Substitutions in an antibody Fv against a Leyella stercorea leucine-rich repeat protein

The starting design is an antibody Fv that sits against the loops of a leucine-rich repeat domain-containing protein from Leyella stercorea. All structures and binding changes described here are computed, and none has been measured experimentally.

Target sequence, possibly a single domain: MFNKDKTTLIAYISKEKNYIIPNSVTNIGDGAFWDCESLTSINIPDGVTNIGNGAFLGCKLLTNINIPDGVTNIGNAAFCGCESLTSINIPNSVTAIGNWAFEECKNLPSKTKSDIINRFGKEAFDS

Starting design: VH: EVQLVESGGGLVQPGGSLRLSCAASGFTSRYLAFHWVRQAPGKGLEWVASIYDGFGMTSYADSVKGRFTISADTSKNTAYLQMNSLRAEDTAVYYCARNNKSFSGSYGQYLSYWGQGTLVTVSS VL: DIQMTQSPSSLSASVGDRVTITCRASQSVNNKLAWYQQKPGKAPKLLIYSATNLHSGVPSRFSGSRSGTDFTLTISSLQPEDFATYYCQQSVKGLITFGQGTKVEIK

Folding the sequences together gives this model.
């Protein structure tokens, strides 16, 4: 489900394991993939600049995600409960990460968690 | 001891406004959501709105979108429901409810604590 | 939007009976379904969360099960305090829907 000109992904309602977001999208809306528990992989288009609050909240089977170089903001709880996430690269363009953005990412390596904390502070996790 | 206390119900004419409050006490969990659920006389339960405290997300039933606004004051452990453009079909007991945890990626939203309810009557 | 259909809308039963109440979702809700008990003039009370998990303090005669989009609440041996109205509730993507309710009455 999209806004009028398909620049904002408002909600993903399919149950497919893999999804390719249309290249017109520049904004992943708040809760867009909330509780998409079947999703194992997703392609975020290069034009995306914002990942909203809780955008991938509870995507428990998502194993990895590539955040494109144009993203500047990752919202509160954006990847909270991504329990299967084993890796994530956060590009240098990201200047803001919301509170609890990676809360309950139980399978992220300690090194990855440390790198995120060094860059953005402990607030990216439950403090 | 966990407690939820609703207030602000009353009699109002159609087109009017009311603001409900839900005061929470005894909760220690950081990410607690607030939910409003209503029940018209002799009818079933209808979810109204939710706020997920801590990450600023809200959701609304279609029947109230654009008319009702849920909010919270974390310093007071209190949620609010601002109800505008009230209609006769909004007449109900309004319950405030919370789950044990603010979010549940694995378990869904379930409502383990409930207040006693506050009656809203919309009548000309 | 997801519709939750409970059946039956009411039933009459005796103490000791096995009671089953069903709830069907119009589309998949995975296991994100809860069951509530409500007595007249009282707030609802959580019985089951995540389709099958018994909430703390709820008697073991209550159980929940799932088959696809069909969910069942079972009371294995009805007690006097179990005469009430029961609701199912789904929660997907931060949206909540209740079933219409099932009234369990004394025979």
């Amino acid at each position: 489900m999209f806004n009028k000109d398909k620049t904002t992904l408002i909600a993903y309602i399919s149950k497919e394991k893999n999804y390719i977001i249309p290249n017109s999208v520049t904004n992943i809306g708040d809760g867009a993939f909330w509780d998409c528990e079947s999703l194992t992989s997703i392609n975020i288009p290069d034009g995306v600049t914002n990942i909203g609050n809780g955008a991938f909240l509870g995507c428990k089977l998502l194993t990895n995600i590539n955040i494109p170089d144009g993203v500047t903001n990752i919202g509160n709880a954006a990847f909270c409960g991504c329990e299967s996430l084993t890796s994530i690269n956060i590009p240098n363009s990201v200047t803001a990460i919301g509170n609890w953005a990676f809360e309950e990412c139980k399978n992220l390596p300690s090194k990855t968690k440390s790198d995120i904390i060094n860059r953005f502070g402990k607030e990216a996790f439950d403090s | 001891e966990v407690q939820l206390v609703e207030s602000g119900g009353g009699l109002v004419q159609p087109g009017g406004s009311l603001r409900l409050s839900c005061a929470a006490s005894g909760f220690t969990s950081r990410y607690l959501a607030f939910h409003w659920v209503r029940q018209a006389p002799g009818k079933g339960l209808e979810w109204v709105a939710s706020i997920y405290d801590g990450f600023g997300m809200t959701s609304y039933a279609d029947s109230v979108k654009g008319r009702f606004t849920i909010s919270a004051d974390t310093s007071k452990n209190t949620a609010y429901l601002q109800m505008n453009s009230l209609r006769a079909e909004d007449t109900a007991v309004y319950y405030c409810a919370r789950n044990n945890k603010s979010f549940s990626g694995s378990y869904g939203q379930y409502l383990s604590y409930w207040g006693q309810g506050t009656l809203v009557t919309v009548s000309s | 939007d997801i519709q939750m259909t409970q059946s039956p809308s009411s039933l009459s039963a005796s103490v000791g009976d096995r009671v089953t109440i069903t709830c069907r979702a119009s589309q998949s809700v995975n296991n994100k379904l809860a069951w509530y008990q409500q007595k007249p003039g009282k707030a609802p009370k959580l019985l089951i969360y995540s389709a099958t998990n018994l909430h703390s303090g709820v008697p073991s005669r209550f159980s929940g099960s799932r088959s696809g989009t069909d969910f069942t609440l079972t009371i294995s041996s009805l007690q006097p305090e179990d005469f009430a109205t029961y609701y199912c509730q789904q929660s997907v993507k931060g949206l909540i829907t209740f079933g219409q309710g099932t009234k369990v009455e004394i025979k």

Numbering is sequential along each chain. Antibody residues are labelled heavy or light, and unlabelled residues are the target's. The heavy chain covers the target's Trp34, Leu57 and Trp100, largely with aromatic side chains, while the light chain meets the acidic Asp35 and Glu37. This design is the current lead until a variant improves on it.

The first round combines heavy Met57Leu, heavy Ser106Pro and light Val92Leu. The methionine rests on Asp30 and Trp34, the serine hydrogen-bonds to Glu83, and the valine has no stable contact. Computed binding is essentially unchanged, and the lead stays. Heavy Leu57 adds Asn53 and light Leu92 reaches Asp35, gains that may be offset by the lost Glu83 bond.

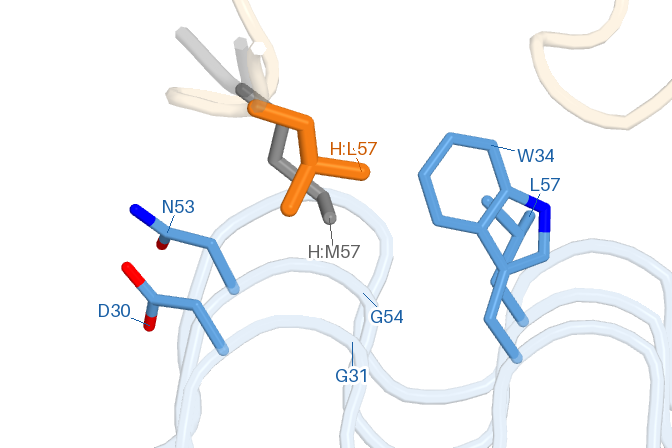
Heavy Met57Leu near Asp30, Trp34 and Asn53, with old side chains gray, new ones orange and target residues blue. Only one of the repeated predictions is pictured each time, with dashes for its possible hydrogen bonds; the text follows the consensus of the predictions, so the two can differ.

Next come heavy Tyr31His, heavy Phe55Asn and light Lys32Ile. The tyrosine lies against Trp100, the phenylalanine against Leu57, Asn76 and Ala77, and the lysine forms salt bridges with Asp35 and Glu37. Computed binding goes down sharply. No reliable placement emerges, perhaps because aromatic packing and charge pairing are weakened together.

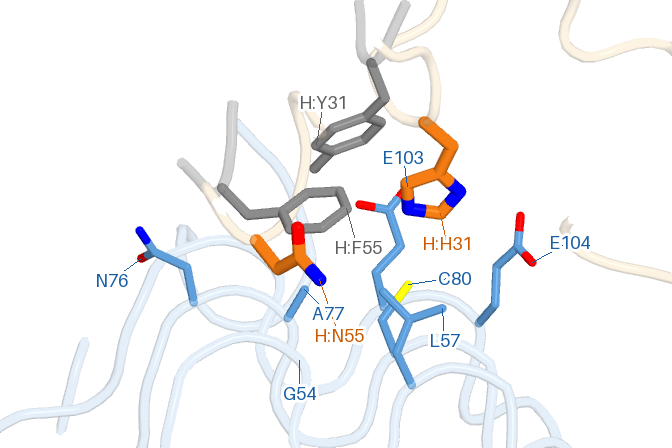
Heavy Phe55Asn and Tyr31His, with Leu57, Asn76 and Ala77.

Round three revisits both rings with heavy Tyr31Arg and Phe55Tyr, adding heavy Gly105Arg where the glycine grazes Asp35, Glu37 and Gly58. Computed binding holds level, so the lead remains. Heavy Arg31 keeps Trp100 and pairs with Glu103, while heavy Tyr55 packs against Ala77 and Trp100 and makes a backbone hydrogen bond with Asn53. Heavy Arg105 finds no partner and the Glu83 bond disappears, possibly cancelling the gains.

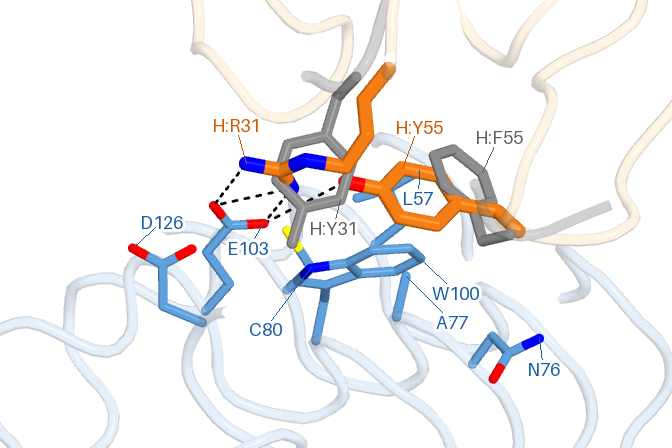
Heavy Phe55Tyr and Tyr31Arg, with Ala77, Trp100 and Glu103.

Heavy Tyr31Ile, heavy Ser106Leu and light Lys93Asn then replace residues that respectively touch Trp100, bond to Glu83, and bond to the backbone of Tyr12 and Trp34. Computed binding hardly moves, and nothing is kept. The Fv shifts, heavy Ile31 loses Trp100, and light Asn93 only skims the surface. A backbone bond between heavy Leu106 and Trp34, with heavy Tyr107 settling on Leu57 and Gly58, may compensate.

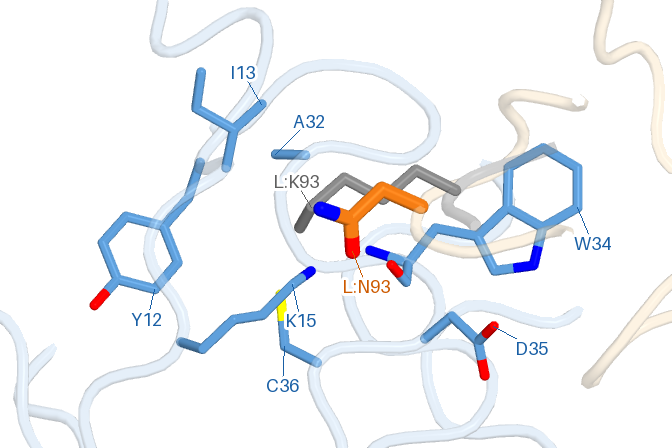
Light Lys93Asn, with Tyr12, Trp34 and Asp35.

In round five, heavy Arg30Gly replaces the salt-bridge partner of Asp126, heavy Phe103Tyr alters a ring lying on Cys80 and Glu103, and light Gly94Asn fills a position just brushing Trp34. Computed binding goes down. The Fv shifts, and although light Asn94 meets Trp34, heavy Tyr103 is disengaged and the Asp126 and Glu83 interactions are gone, which probably costs more.

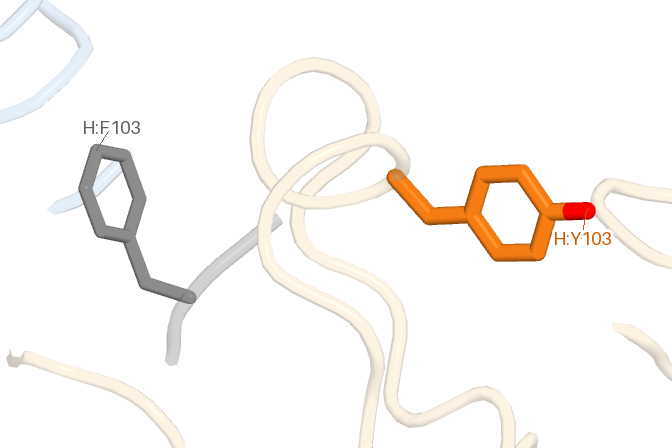
Heavy Phe103Tyr, with the old binder laid onto the new pose and no target residue near enough to draw.

The sixth round makes heavy Tyr31Pro, heavy Tyr52Ser and light Gly94Asp. The tyrosines cover Trp100 and Trp34 respectively, and the glycine borders Trp34. Computed binding falls steeply, and the complex cannot be placed with confidence. Uncovering both tryptophans while adding a carboxylate near an acidic surface is a plausible cause.

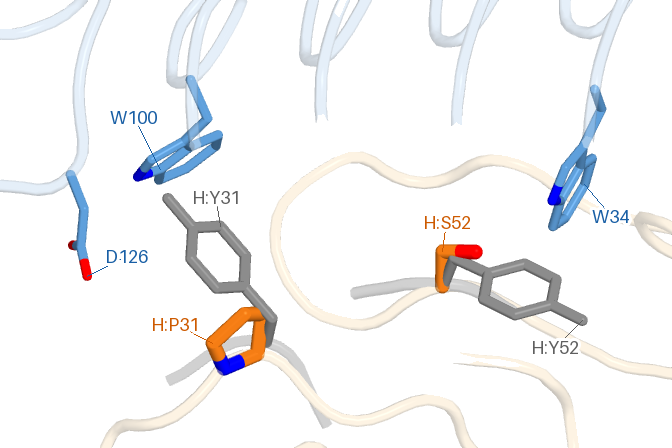
Heavy Tyr31Pro and Tyr52Ser laid onto the earlier pose, with Trp34 and Trp100.

Round seven tries heavy Arg30Met, heavy Gly54Ser and light Asn30Asp. The arginine pairs with Asp126, the glycine grazes Asn76 and Trp100, and the asparagine hydrogen-bonds to Glu37. Here computed binding goes down. None of the replacements holds a contact. Aspartate lacks asparagine's hydrogen-bond donor and would be expected to repel Glu37, though the lost salt bridge may also matter.

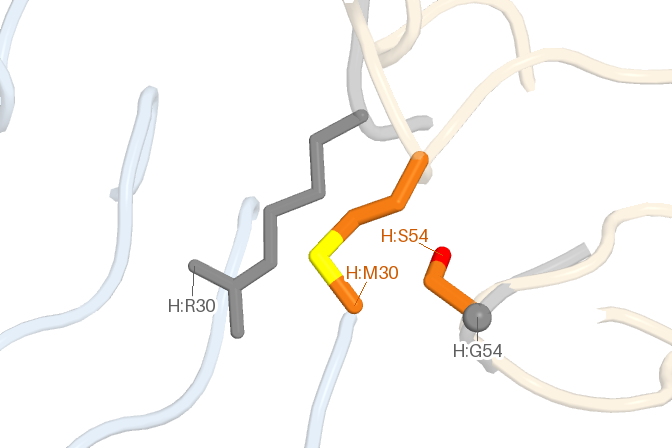
Heavy Gly54Ser and Arg30Met, with the old binder laid onto the new pose and no target residue within drawing range.

Heavy Phe55Tyr and light Val92Leu return alongside light Lys93Gly. The phenylalanine covers Leu57, Asn76 and Ala77, the valine is unengaged, and the lysine bonds to the Tyr12 and Trp34 backbone. Computed binding goes up, and this variant becomes the current lead. Heavy Tyr55 packs against Leu57, Ala77 and Trp100, with backbone hydrogen bonds involving Asn53 and Asn76. Light Leu92 rests on Asp35, which also gains a backbone bond with light Gly93. The tyrosine and leucine each appeared earlier without benefit, so the glycine or the combination may be responsible.

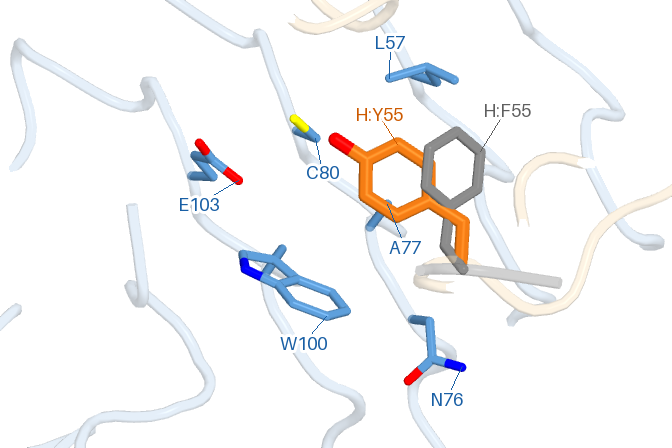
Heavy Phe55Tyr, with Leu57, Asn76, Ala77 and Trp100.

Round nine makes light Gln27Ile, Gly93Tyr and Gly94Lys. The glutamine skims Ile13, the first glycine bonds to Asp35, and the second borders Trp34. Computed binding goes down by a wide margin. Light Tyr93 reaches Ile13 and Ser14, and light Lys94 reaches Asp30 and Trp34, but light positions 92 and 93 both lose Asp35. The added bulk probably disturbs this loop's close fit.

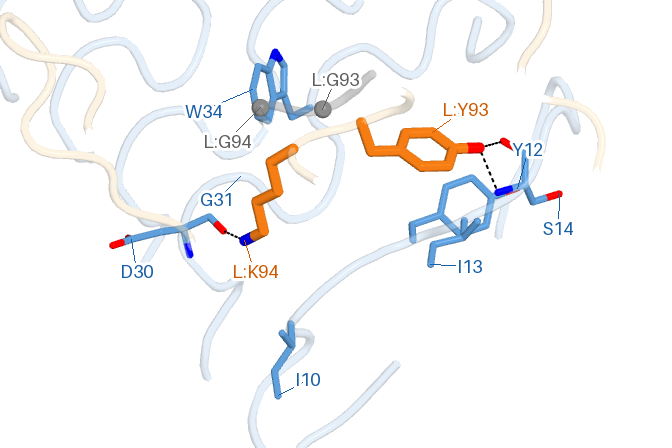
Light Gly93Tyr and Gly94Lys, with Ile13, Ser14, Asp30 and Trp34.

Heavy Lys101Pro, Ser104Gly and Gly105Arg follow, at positions whose only contact is the serine's glancing one with Glu104. With computed binding about the same, the lead stands. Heavy Arg105 lies on Cys80 and Trp100 and pairs with Glu103, but heavy Tyr31 loses Trp100 and heavy Phe103 loses Leu57, suggesting an even exchange.

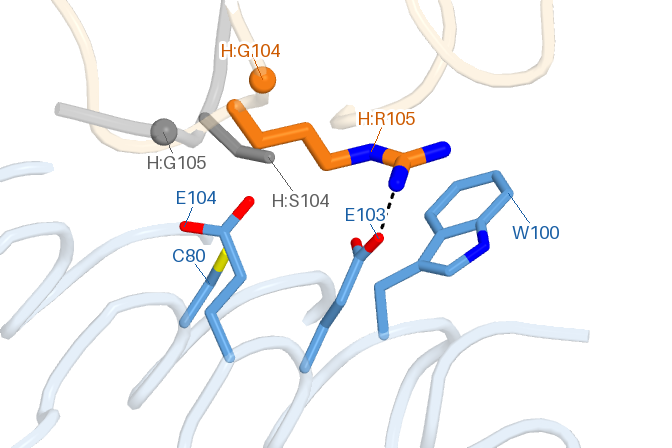
Heavy Gly105Arg and Ser104Gly, with the old binder laid onto the new pose, near Cys80, Trp100 and Glu103.

Round eleven brings heavy Met57Leu, heavy Thr58Ile and light Asn53Ser. Only the methionine has stable contacts, with Trp34, Asn53 and Gly54. Computed binding goes up, and all three substitutions enter the current lead. Heavy Leu57 keeps those partners and adds Asp30, while the other two remain unengaged. A branched side chain may fit this patch better, although it brought no gain in round one and indirect effects of its companions cannot be excluded.

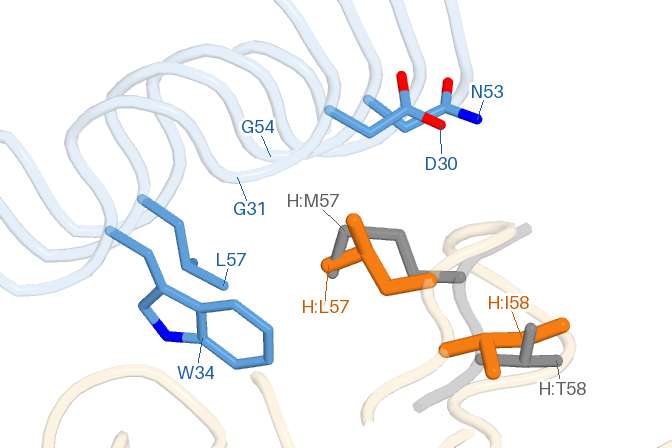
Heavy Met57Leu and Thr58Ile, with Asp30, Trp34, Asn53 and Gly54.

Heavy Gly105Arg, Ser106Pro and Gly108Asp next alter positions that have no lasting contact in the current lead. There is no appreciable change in computed binding, and they are dropped. Heavy Arg105 pairs with Glu83 and heavy Tyr107 gains Gly58. An exposed salt bridge may add little, since water competes for both charges.

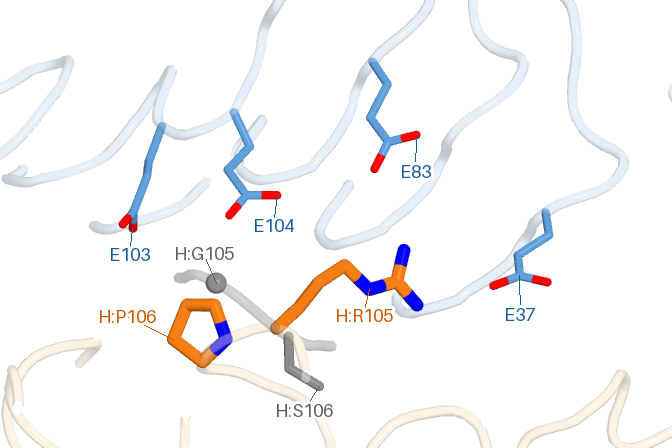
Heavy Gly105Arg and Ser106Pro, with Glu83, Glu103 and Glu104.

The thirteenth round combines heavy Tyr52Asn, heavy Gly105Arg and light Leu95Thr. The tyrosine lies against Trp34, and the other two have no regular partner. Computed binding drops heavily. Heavy Asn52 is disengaged, heavy Arg105 only brushes Trp34, and light Asn30 and Leu92 lose their packing against Glu37 and Asp35. The loosened light-chain fit may explain the fall, but it cannot be traced to one substitution.

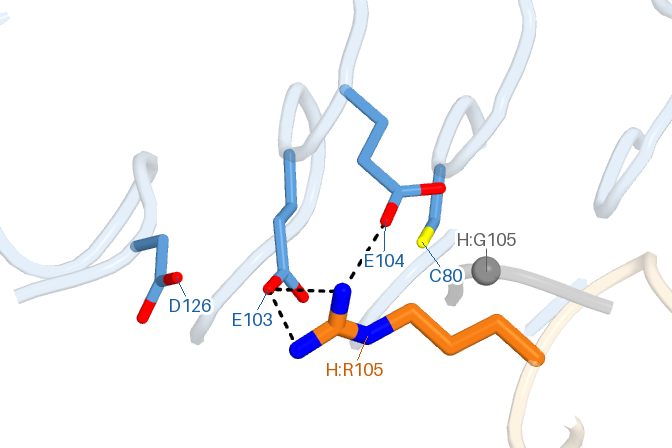
Heavy Gly105Arg, with the old binder laid onto the new pose, near Cys80, Glu103 and Glu104.

Heavy Tyr55His, heavy Ser104Asp and light Leu92Val then replace residues that respectively cover Ala77 and Trp100, graze Glu104, and rest on Asp35. The result is a large fall in computed binding. Heavy His55 keeps both partners with a smaller ring, light Val92 scarcely reaches Asp35, and heavy Asp104 puts negative charge beside Glu104. Thinner packing and repulsion could both contribute.

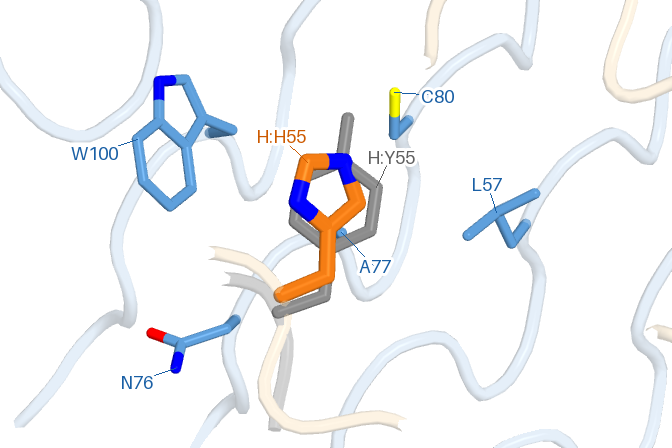
Heavy Tyr55His, with Ala77 and Trp100.

Round fifteen makes heavy Ser29Tyr, Tyr52Asn and Asp53Pro. Of the old residues, only the tyrosine holds a contact, with Trp34. Computed binding goes up, making this the current lead. The new side chains explain little, since heavy Tyr29 only skims Trp100 and the others stay unengaged. Elsewhere, heavy Tyr107 gains Gly58 and light Ser28 bonds to Lys15. Proline may stiffen its loop while removing a negative charge near an acidic target. Set beside round thirteen, this suggests that the effect of heavy Asn52 depends on the accompanying substitutions.

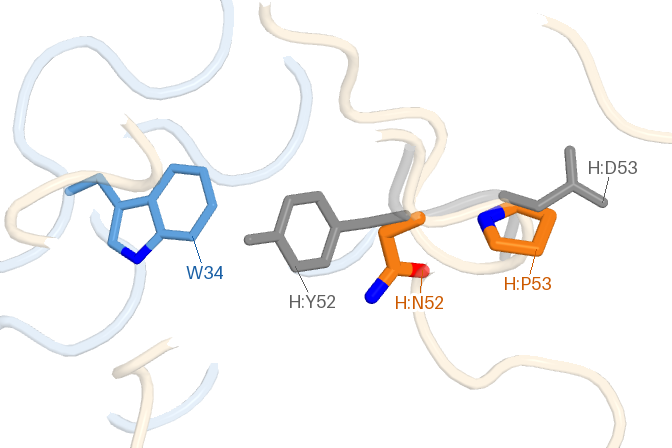
Heavy Tyr52Asn and Asp53Pro, with Trp34.

Heavy Arg30Asn, Tyr31Lys and Ser106Pro follow. The tyrosine covers Trp100, while the arginine and serine now lack stable partners. Computed binding stays level, and the lead is retained. Heavy Asn30 and Lys31 both touch Trp100, and the lysine pairs with Glu103 and Asp126. Heavy Pro106 takes Cys80 and Gly81, but heavy Tyr107 leaves Leu57, Gly58 and Gly81 for a bond to Glu104, apparently another even trade.

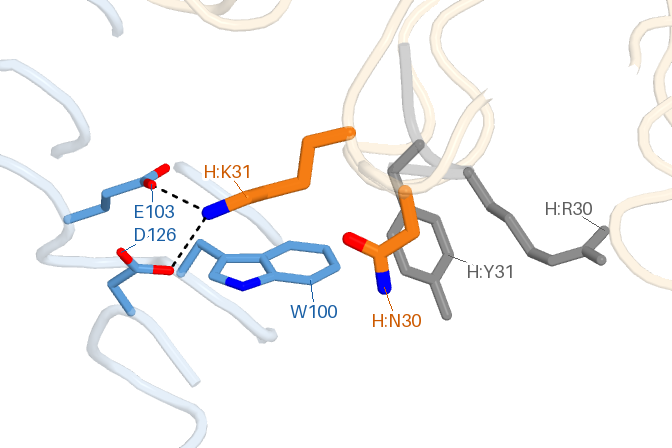
Heavy Tyr31Lys and Arg30Asn, with Trp100, Glu103 and Asp126.

Round seventeen joins heavy Gly105Arg and Ser106Pro with light Asn30Gly. The glycine grazes Glu83, the serine is unengaged, and the asparagine hydrogen-bonds to Glu37 and the Asp35 backbone. Computed binding goes down. Heavy Pro106 again meets Cys80 and Gly81 as heavy Tyr107 leaves Leu57 and Gly58, and heavy Arg105 has no partner. Light Gly30 loses the asparagine's bonds, a likely cause because the heavy pair was tolerated in round twelve, albeit in an earlier lead.

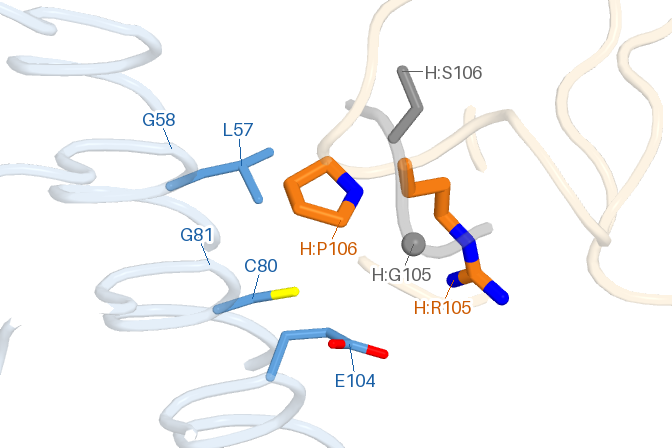
Heavy Ser106Pro and Gly105Arg, with the old binder laid onto the new pose, near Leu57, Gly58, Cys80 and Gly81.

The best design is the lead from round fifteen, with a confidently modelled interface and computed binding far above the start. It carries heavy Ser29Tyr, Tyr52Asn, Asp53Pro, Phe55Tyr, Met57Leu and Thr58Ile, with light Asn53Ser, Val92Leu and Lys93Gly.

Final design: VH: EVQLVESGGGLVQPGGSLRLSCAASGFTYRYLAFHWVRQAPGKGLEWVASINPGYGLISYADSVKGRFTISADTSKNTAYLQMNSLRAEDTAVYYCARNNKSFSGSYGQYLSYWGQGTLVTVSS VL: DIQMTQSPSSLSASVGDRVTITCRASQSVNNKLAWYQQKPGKAPKLLIYSATSLHSGVPSRFSGSRSGTDFTLTISSLQPEDFATYYCQQSLGGLITFGQGTKVEIK

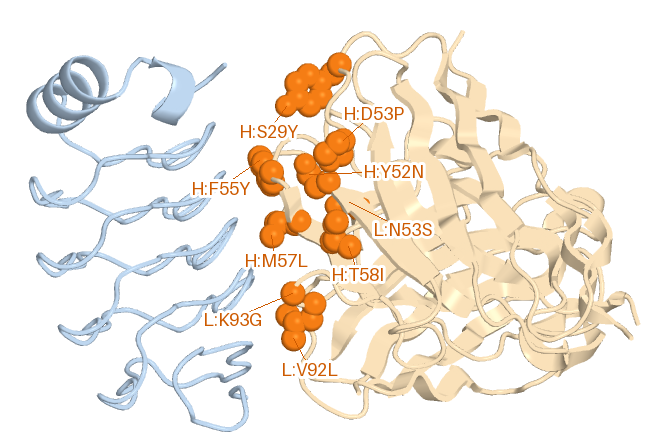
The final complex, with the target pale blue, the binder pale orange and side chains that differ from the start as orange spheres.

The predictions favor a heavy chain that covers the target's exposed nonpolar surface. Heavy position 55 suits tyrosine, whose ring spans Leu57, Ala77 and Trp100 and which also hydrogen-bonds to Glu103. Heavy position 57 suits leucine against Trp34, and heavy Tyr107 covers Leu57, Gly58, Cys80 and Gly81. Heavy position 31 meets Trp100 with tyrosine, though arginine and lysine are tolerated.

On the light chain, the predictions favor a close, complementary fit around Asp35 and Glu37: an asparagine donor at position 30, a positive lysine at 32, leucine at 92, and glycines at 93 and 94, with light Ser28 bonding to Lys15. They disfavor variants that shrink heavy position 55, remove the light Asn30 amide, crowd the light glycines or put carboxylates beside the target's acidic residues, while extra salt bridges bring no net gain. Because every round changes several residues, these preferences are inferences from combinations.